User: How does an antibody grip a surface that mixes exposed aromatic rings with acidic, basic and amide side chains? Burying a ring can pay, but burying a polar group without a partner costs energy. The target is a nonstructural protein from unclassified Microviridae, possibly just one domain of it.

Target sequence: MKLYAIKDKAMGFNSPFGANNNYHAQRMTADSMRDEKSLLSTHPEDYDLYELGEYDTDTGTIKPEVKFMNNLSDFKA

Starting antibody Fv: VH: EVQLQQSGAELVRAGSSVKMSCKASGYTFTYKRMNWVKQRPGQGLEWIGYISPGDGDTKYNEKFKGKTTLTVDKSSSTAYMQLRSLTSEDSAVYFCARARLTEKMFGLDYWGQGTTLTVSS VL: DIQMTQTTSSLSASLGDRVTISCRASQDFDLPVNWYQQKPDGTVSLLIYYTDELQSGVPSRFSGSGSGTDYSLTISNLEQEDIATYFCQQYDDNEYTFGGGTKLEIK

The predicted pose of the binder on its target:
Amino acid sequence: MKLYAIKDKAMGFNSPFGANNNYHAQRMTADSMRDEKSLLSTHPEDYDLYELGEYDTDTGTIKPEVKFMNNLSDFKA
Amino acid sequence: EVQLQQSGAELVRAGSSVKMSCKASGYTFTYKRMNWVKQRPGQGLEWIGYISPGDGDTKYNEKFKGKTTLTVDKSSSTAYMQLRSLTSEDSAVYFCARARLTEKMFGLDYWGQGTTLTVSS
Amino acid sequence: DIQMTQTTSSLSASLGDRVTISCRASQDFDLPVNWYQQKPDGTVSLLIYYTDELQSGVPSRFSGSGSGTDYSLTISNLEQEDIATYFCQQYDDNEYTFGGGTKLEIK
Repeated sequence: MKLYAIKDKAMGFNSPFGANNNYHAQRMTADSMRDEKSLLSTHPEDYDLYELGEYDTDTGTIKPEVKFMNNLSDFKA
Repeated sequence: EVQLQQSGAELVRAGSSVKMSCKASGYTFTYKRMNWVKQRPGQGLEWIGYISPGDGDTKYNEKFKGKTTLTVDKSSSTAYMQLRSLTSEDSAVYFCARARLTEKMFGLDYWGQGTTLTVSS
Repeated sequence: DIQMTQTTSSLSASLGDRVTISCRASQDFDLPVNWYQQKPDGTVSLLIYYTDELQSGVPSRFSGSGSGTDYSLTISNLEQEDIATYFCQQYDDNEYTFGGGTKLEIK
């Protein structure tokens, strides 16, 4: 499984979350922005989505690989 | 209505560079990545890369790194693709296509009409 | 790496036929498949997204299906305007991978 986080450009990375692949992480992020009251929806340019690495569910080990994926404005309707 | 209007056909000499354009209308330009796709005569579609107009972020298919530069002009809602060091292998139709990353789409929902590039030796 | 294979490069059918175009992913990436139509004049449009959802304005005679590695596009009542080349595609890691295309001709 892969680990991801939304980075607040001013405050740093939020708590990580897991998804099976980059597509599912991006879809989860886009779906979370359907809440019109969230800061992610009202100020999407202030947030970035990052991949953080791989989490091996058999061994509990993490292989870190931090990569920029999207500015959240990419997911605006 | 969403429209992507591409610049006209180009006939250029091998070894030169060319820059083609894709003018977007009918949506907020900075909210959608612009992708470019190559199609050689009688062949399939090959993804070149994207640019995010909002922050200028780009990603290229490895085959096109060093060949291609993607840019935007936000004030005119226009995306550009420059190809350098042209060879006959660059002769193709080049499409711009808008990405939609919402509502399960994650695909190229609107395409330009294509720009035909012919590279002469 | 994603590879999308359309083993049938050309297919002929009669008006009114039910036509199925196949697409295979190189492995099960847990990703949906999109389908595109390219008309003879070169224009390209999105037909199907998320494996089985019709894009706005696409006639209901088009449908998509599949899971795992095997996906298909079906036209239930072939019309003259359906002469085109059809491409499957998967999206992963901000990249688009297309199948080789299937050219549909009417007998």

Advisor: It has to match both shape and charge. All structures and outcomes here are computed, not measured. Antibody residues carry HC or LC for heavy or light chain, numbered sequentially along each, and unlabelled residues are the target's.

User: Sort the mutant with HC K32D, HC D55L and LC D30T into a bin: stronger binder, weaker binder or no change.

Advisor: A far weaker binder, by prediction, so the starting design remains the running best. There, HC Lys32 hydrogen-bonds to the Lys76 backbone, LC Asp30 bonds to Asn21 and His24, and HC Asp55 grazes Phe68 and Asn71. The mutant has no reliable pose, and no single mutation can be blamed.

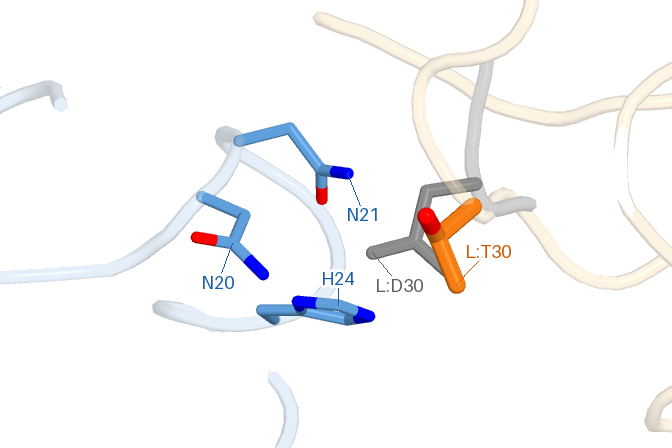
LC D30T beside Asn20, Asn21 and His24, with the old side chain gray, the new one orange and target residues blue. In every panel, a dashed line is a polar contact in that particular model; a bond that most other predictions lack is treated as absent in the text.

User: Is HC S52F with LC L31D an upgrade over the running best?

Advisor: No, it's a predicted downgrade. HC Ser52 hydrogen-bonds to Asp74, which phenylalanine's side chain cannot do, and LC Leu31 lies against Tyr23, where aspartate would bring a charge. Either could hurt, but the mutant's placement is uncertain.

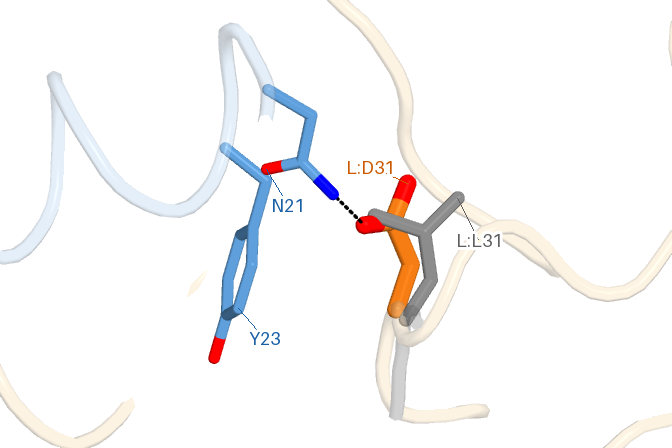
LC L31D near Asn21 and Tyr23.

User: Does HC S52R reduce binding?

Advisor: No, it increases predicted binding and becomes the running best. Serine's hydrogen bond to Asp74 gives way to a salt bridge, and the longer arginine rests against Asn71. Asp74 now pairs with both HC Arg33 and HC Arg52, which probably outweighs the loss of HC Arg33's bond to the Met69 backbone and HC Asp57's contact with Phe68.

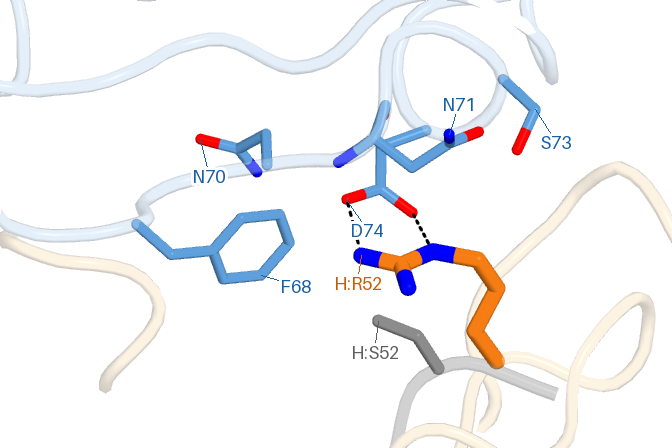
HC S52R among Phe68, Asn70, Asn71, Ser73 and Asp74.

User: Is binding better after HC Y31K and HC T102R, or not?

Advisor: Not better; it's predicted to be about unchanged, so neither is kept. HC Lys31 touches Lys76 as tyrosine does. HC Thr102 just contacts Ala77, whereas arginine adds a salt bridge to Glu36 and bonds to the Met33 and Phe75 backbones. However, HC Glu103 loses its bridge to Arg34, so gains and losses may cancel.

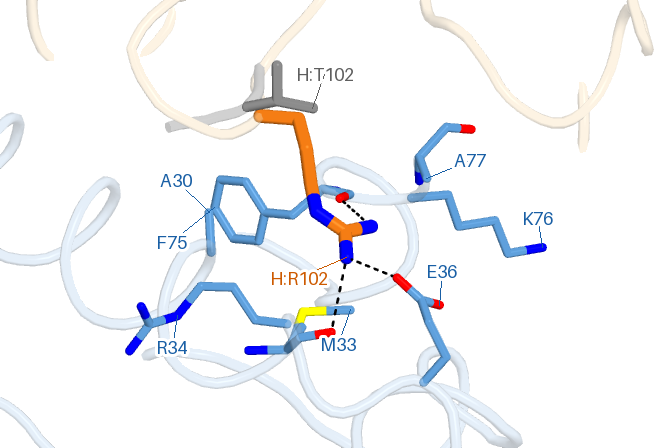
HC T102R with Ala30, Met33, Arg34, Glu36, Phe75, Lys76 and Ala77.

User: Which bin for LC F29D with LC Y91F: stronger, weaker or no change?

Advisor: Stronger, as modelled, and both carry forward. LC position 29 bonds to Asn21 through its backbone with either side chain. LC Tyr91 hydrogen-bonds to Gln26, while phenylalanine, lacking the hydroxyl, settles against Tyr23. Ring-to-ring packing may explain the gain, though the mutations aren't tested separately.

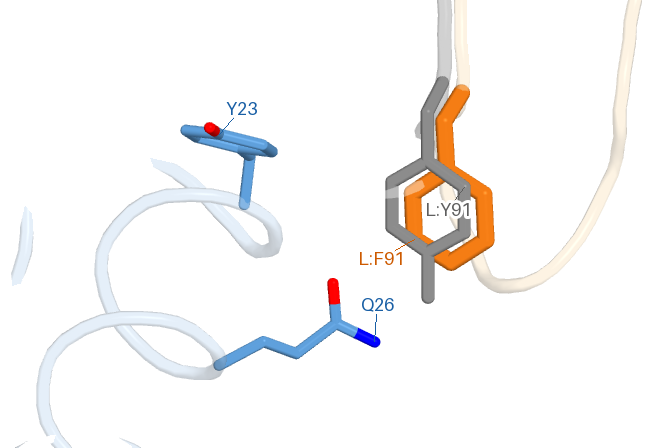
LC Y91F beside Tyr23 and Gln26.

User: Is LC D30E an upgrade?

Advisor: No, it's a predicted sideways move, and aspartate stays. The longer glutamate gives up the hydrogen bond to His24 and only brushes Asn20 and Asn21, suggesting that this bond is dispensable.

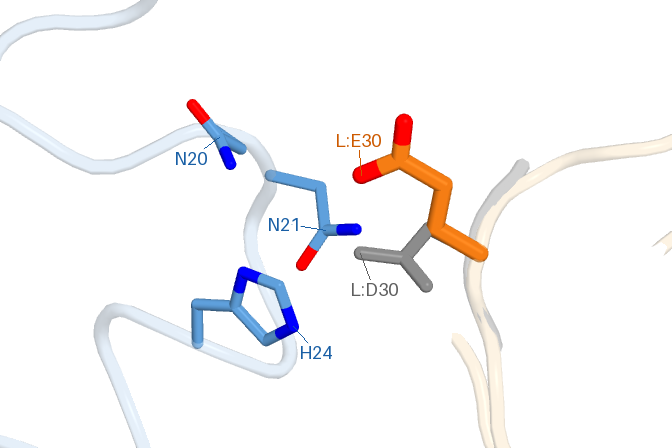
LC D30E near Asn20, Asn21 and His24.

User: Do HC A99D and LC E53D reduce binding?

Advisor: No, they increase it in the prediction, making a new running best. Neither position touches the target consistently before or after, and LC Asn94 loses its bond to Gln26. The contacts don't explain this gain.

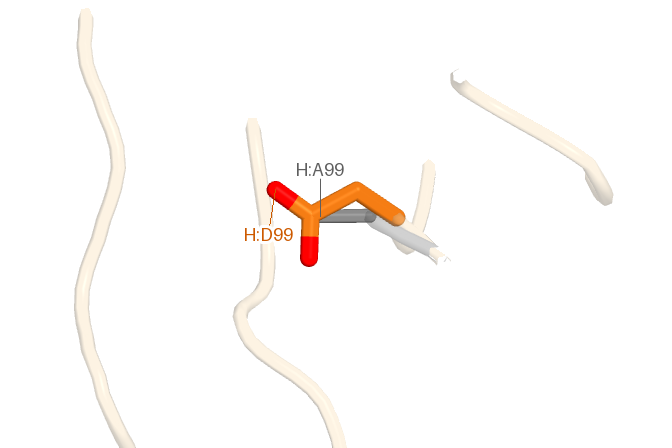
HC A99D, with no target residue close enough to draw.

User: Is binding better after HC R33M?

Advisor: No, it's predicted to be far worse. Methionine still lies against Asp74 but cannot form arginine's salt bridge. Since this is the only mutation, the positive charge appears to matter much more than filling the space.

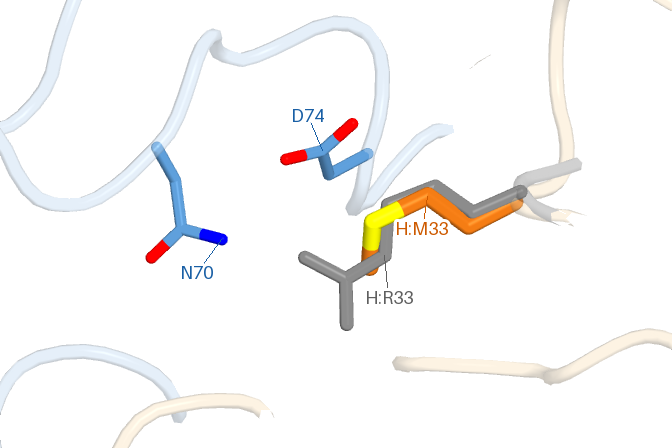
HC R33M beside Asn70 and Asp74.

User: Stronger, weaker or no change for HC Y31Q, HC R52H and LC D93H together?

Advisor: Much weaker, computationally, with no trustworthy pose. In the running best, HC Tyr31 contacts Lys76, HC Arg52 pairs with Asp74, and LC Asp93 pairs with Lys67. Histidine is mostly neutral and would probably sustain neither salt bridge, but the blame can't be divided.

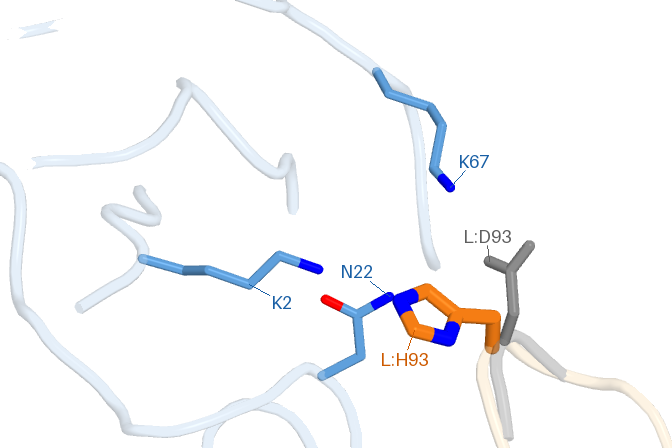
LC D93H laid onto the earlier design's pose, near Lys2, Asn22 and Lys67.

User: Is the mutant with HC R33E, HC F106L and LC D30L an upgrade?

Advisor: No, it's a large predicted downgrade, and its pose is unresolved. It replaces HC Phe106, which nestles among Tyr23, Gln26, Arg27 and Phe75, and LC Asp30, the partner of His24. Glutamate at HC 33 would also face Asp74 with like charge, a plausible culprit given the methionine result.

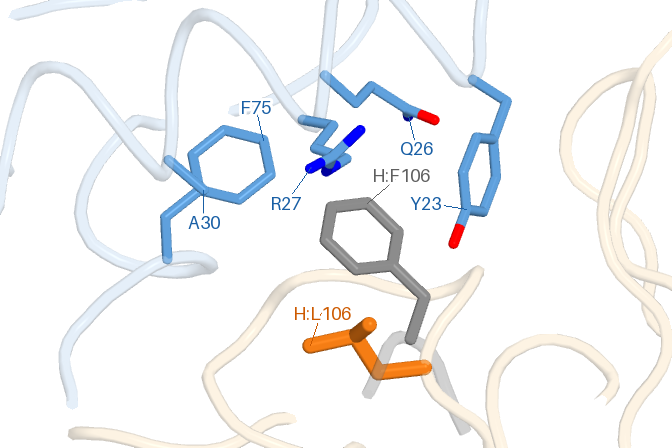
HC F106L laid onto the earlier design's pose, among Tyr23, Gln26, Arg27, Ala30 and Phe75.

User: Do HC Y31R, HC K32I and HC F106M reduce binding?

Advisor: No, modelled binding increases, and all three join the running best. HC Arg31 only skims Lys76, where tyrosine packs, and HC Ile32 gives up lysine's bonds to the Lys76 and Ala77 backbones. HC Met106 loses Phe75 but keeps Tyr23, Gln26 and Arg27, and its backbone now bonds to Tyr23. HC Arg100 also reaches Ala77, and HC Glu103 reaches Ala30. Flexible methionine may let its loop seat better, though the credit belongs to the set.

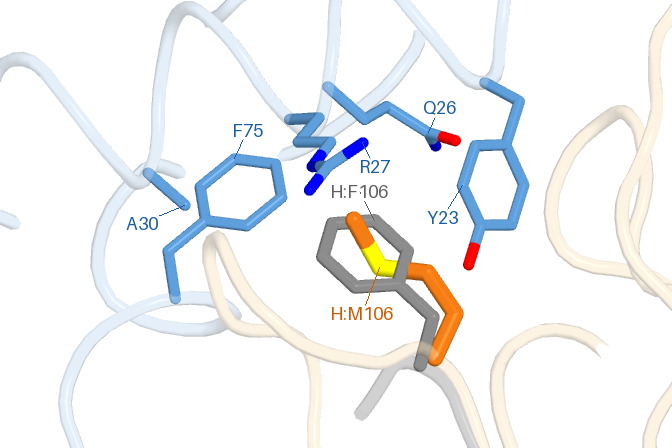
HC F106M among Tyr23, Gln26, Arg27, Ala30 and Phe75.

User: Is binding better after LC F91V, or not?

Advisor: Not. It's predicted to be worse. Valine still touches Tyr23, but presumably covers less of the ring than phenylalanine. HC Arg100 loses Ala77, and the return of the HC Glu103 bridge to Arg34 and the LC Asn94 bond to Gln26 doesn't compensate.

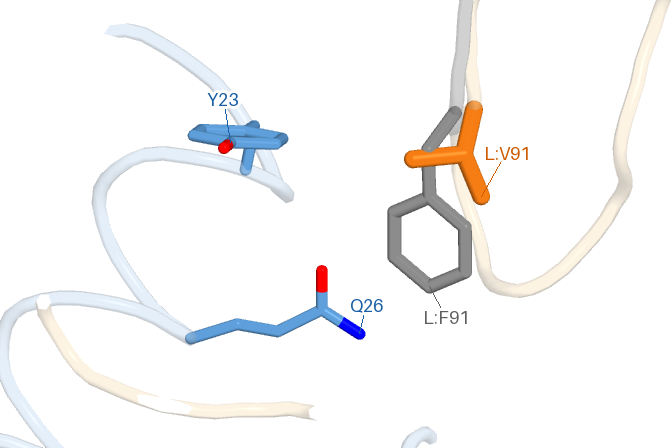
LC F91V beside Tyr23 and Gln26.

User: Which bin does LC D93T fall into?

Advisor: No real change is predicted, so aspartate stays. Threonine trades the salt bridge with Lys67 for a hydrogen bond to Asn22. Unlike the HC Arg33 bridge, this one seems replaceable.

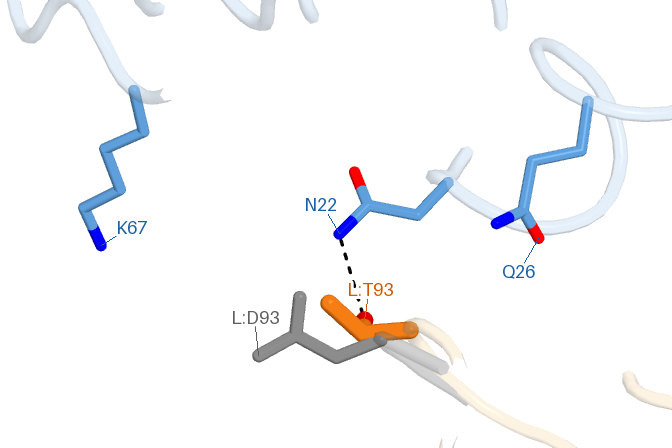
LC D93T near Asn22, Gln26 and Lys67.

User: Is LC P32L with LC F91H an upgrade?

Advisor: No, it's a steep downgrade in the prediction. Both positions still touch Tyr23, and leucine also reaches His24, but LC Leu31 loses Tyr23 and HC Arg31 sits near the like-charged Lys76. Removing rigid proline may reshape the loop, while histidine offers a more polar ring than phenylalanine.

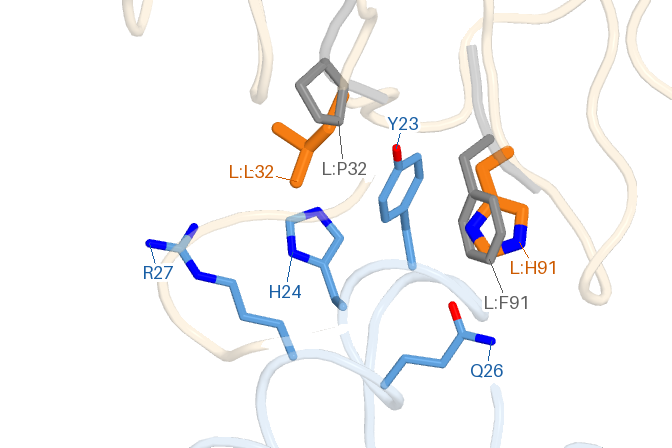
LC F91H and LC P32L near Tyr23, His24, Gln26 and Arg27.

User: Do HC L101R and LC Y50S reduce binding?

Advisor: Yes, they reduce predicted binding sharply. HC Leu101 sits against Asp74 and Phe75, whereas arginine bonds to Gln26 instead. LC Tyr50 packs against Tyr23 and Arg27 and hydrogen-bonds to the latter, while little serine scarcely reaches Tyr23. HC Arg33 also loses Asp74, so both the acidic and aromatic patches are disturbed.

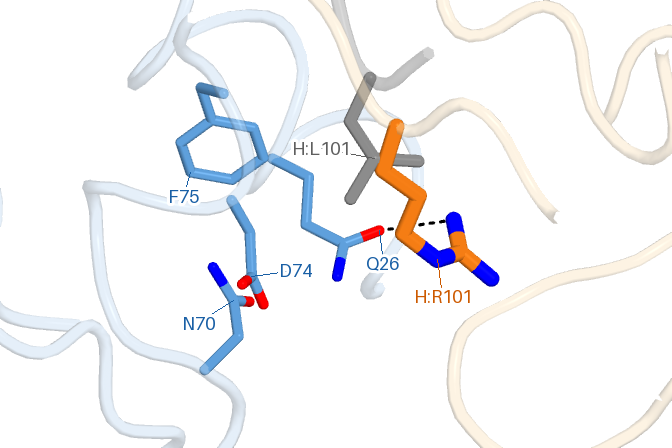
HC L101R with Gln26, Asn70, Asp74 and Phe75.

User: Is binding better after LC Y50W and LC F91L?

Advisor: No, it's modelled as much worse. Tryptophan spreads over Tyr23, His24 and Arg27 but lacks tyrosine's hydrogen bond to Arg27, and leucine keeps Tyr23 contact without a ring. HC Met106 stops packing against Tyr23 as HC Met105 moves in, and HC Leu101 leaves Asp74. The altered shapes may displace that heavy-chain loop.

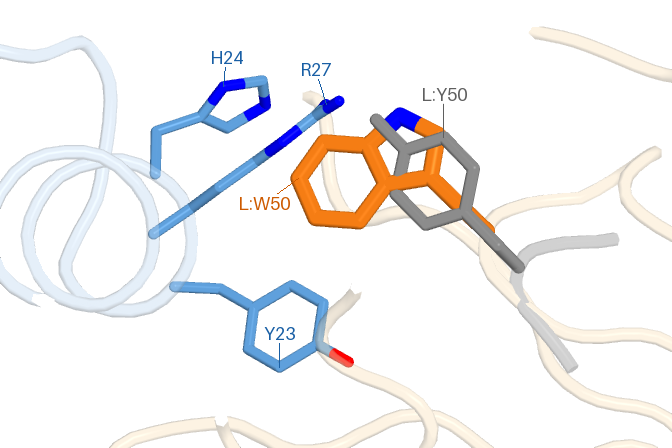
LC Y50W against Tyr23, His24 and Arg27.

User: Sort LC F91N: stronger, weaker or no change?

Advisor: Weaker, by prediction. Asparagine still meets Tyr23, and as with valine, LC Asn94 regains Gln26 while HC Arg100 loses Ala77. A nonpolar and a polar replacement both fall short, which suggests that phenylalanine's broad, flat face is what counts.

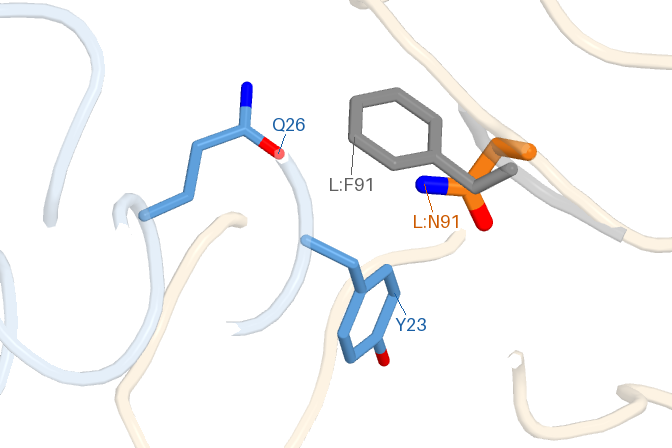
LC F91N beside Tyr23 and Gln26.

User: Is LC P32R with LC D92F an upgrade?

Advisor: No, it's a major predicted downgrade. Arginine contacts Tyr23 as proline does, but LC Phe91 loses that ring, and HC Arg100 and HC Glu103 lose Ala77 and Ala30. LC position 92 stays peripheral, grazing Asn22 before and Asn21 after. The bulky arginine may crowd the pocket around Tyr23.

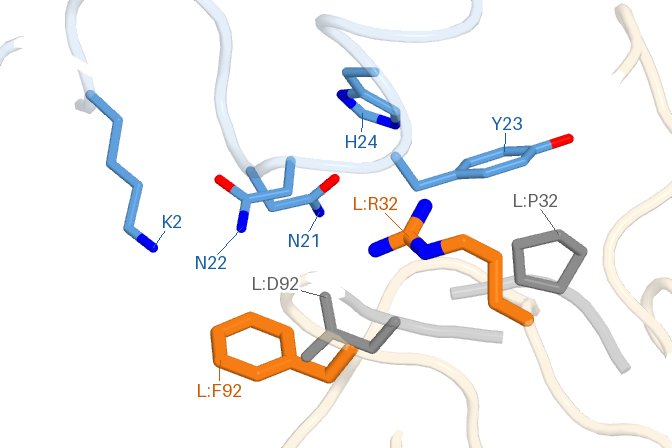
LC P32R and LC D92F near Lys2, Asn21, Asn22, Tyr23 and His24.

User: Which design comes out best overall?

Advisor: The one carrying HC Y31R, K32I, S52R, A99D and F106M with LC F29D, E53D and Y91F. It is predicted to bind far better than the start, with a confidently modelled interface.

Its sequence: VH: EVQLQQSGAELVRAGSSVKMSCKASGYTFTRIRMNWVKQRPGQGLEWIGYIRPGDGDTKYNEKFKGKTTLTVDKSSSTAYMQLRSLTSEDSAVYFCARDRLTEKMMGLDYWGQGTTLTVSS VL: DIQMTQTTSSLSASLGDRVTISCRASQDDDLPVNWYQQKPDGTVSLLIYYTDDLQSGVPSRFSGSGSGTDYSLTISNLEQEDIATYFCQQFDDNEYTFGGGTKLEIK

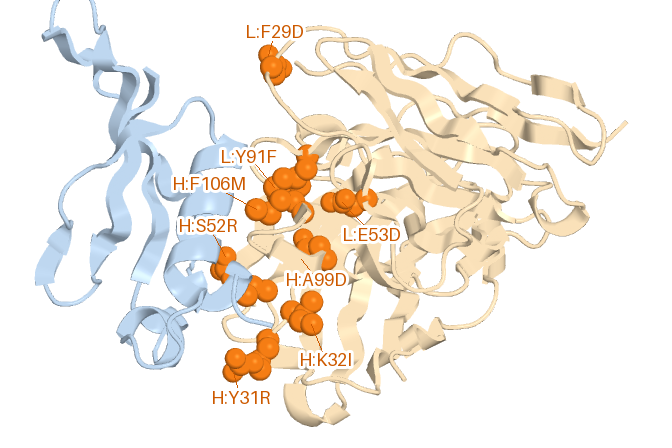
The final complex, with the target pale blue, the binder pale orange and side chains that differ from the start as orange spheres.

User: What does this target want from a binder?

Advisor: At Asp74, the predictions favor arginines at HC 33 and HC 52, each supported by a single mutation, with HC Leu101 alongside covering Phe75. Around Tyr23, they favor a largely nonpolar pocket of LC Leu31, LC Pro32, LC Tyr50, LC Phe91 and HC Met106, with the tyrosine also bonding to Arg27. Phenylalanine at LC 91 has the clearest support there, while evidence for the others comes from combined mutations.

The polar rim looks more forgiving, accepting aspartate or glutamate at LC 30 and aspartate or threonine at LC 93. The predictions argue against removing the charge at HC 33 or shrinking LC 91 and, less certainly, against replacing LC Pro32, LC Tyr50 or HC Leu101. Extra contacts elsewhere are no guarantee of stronger predicted binding.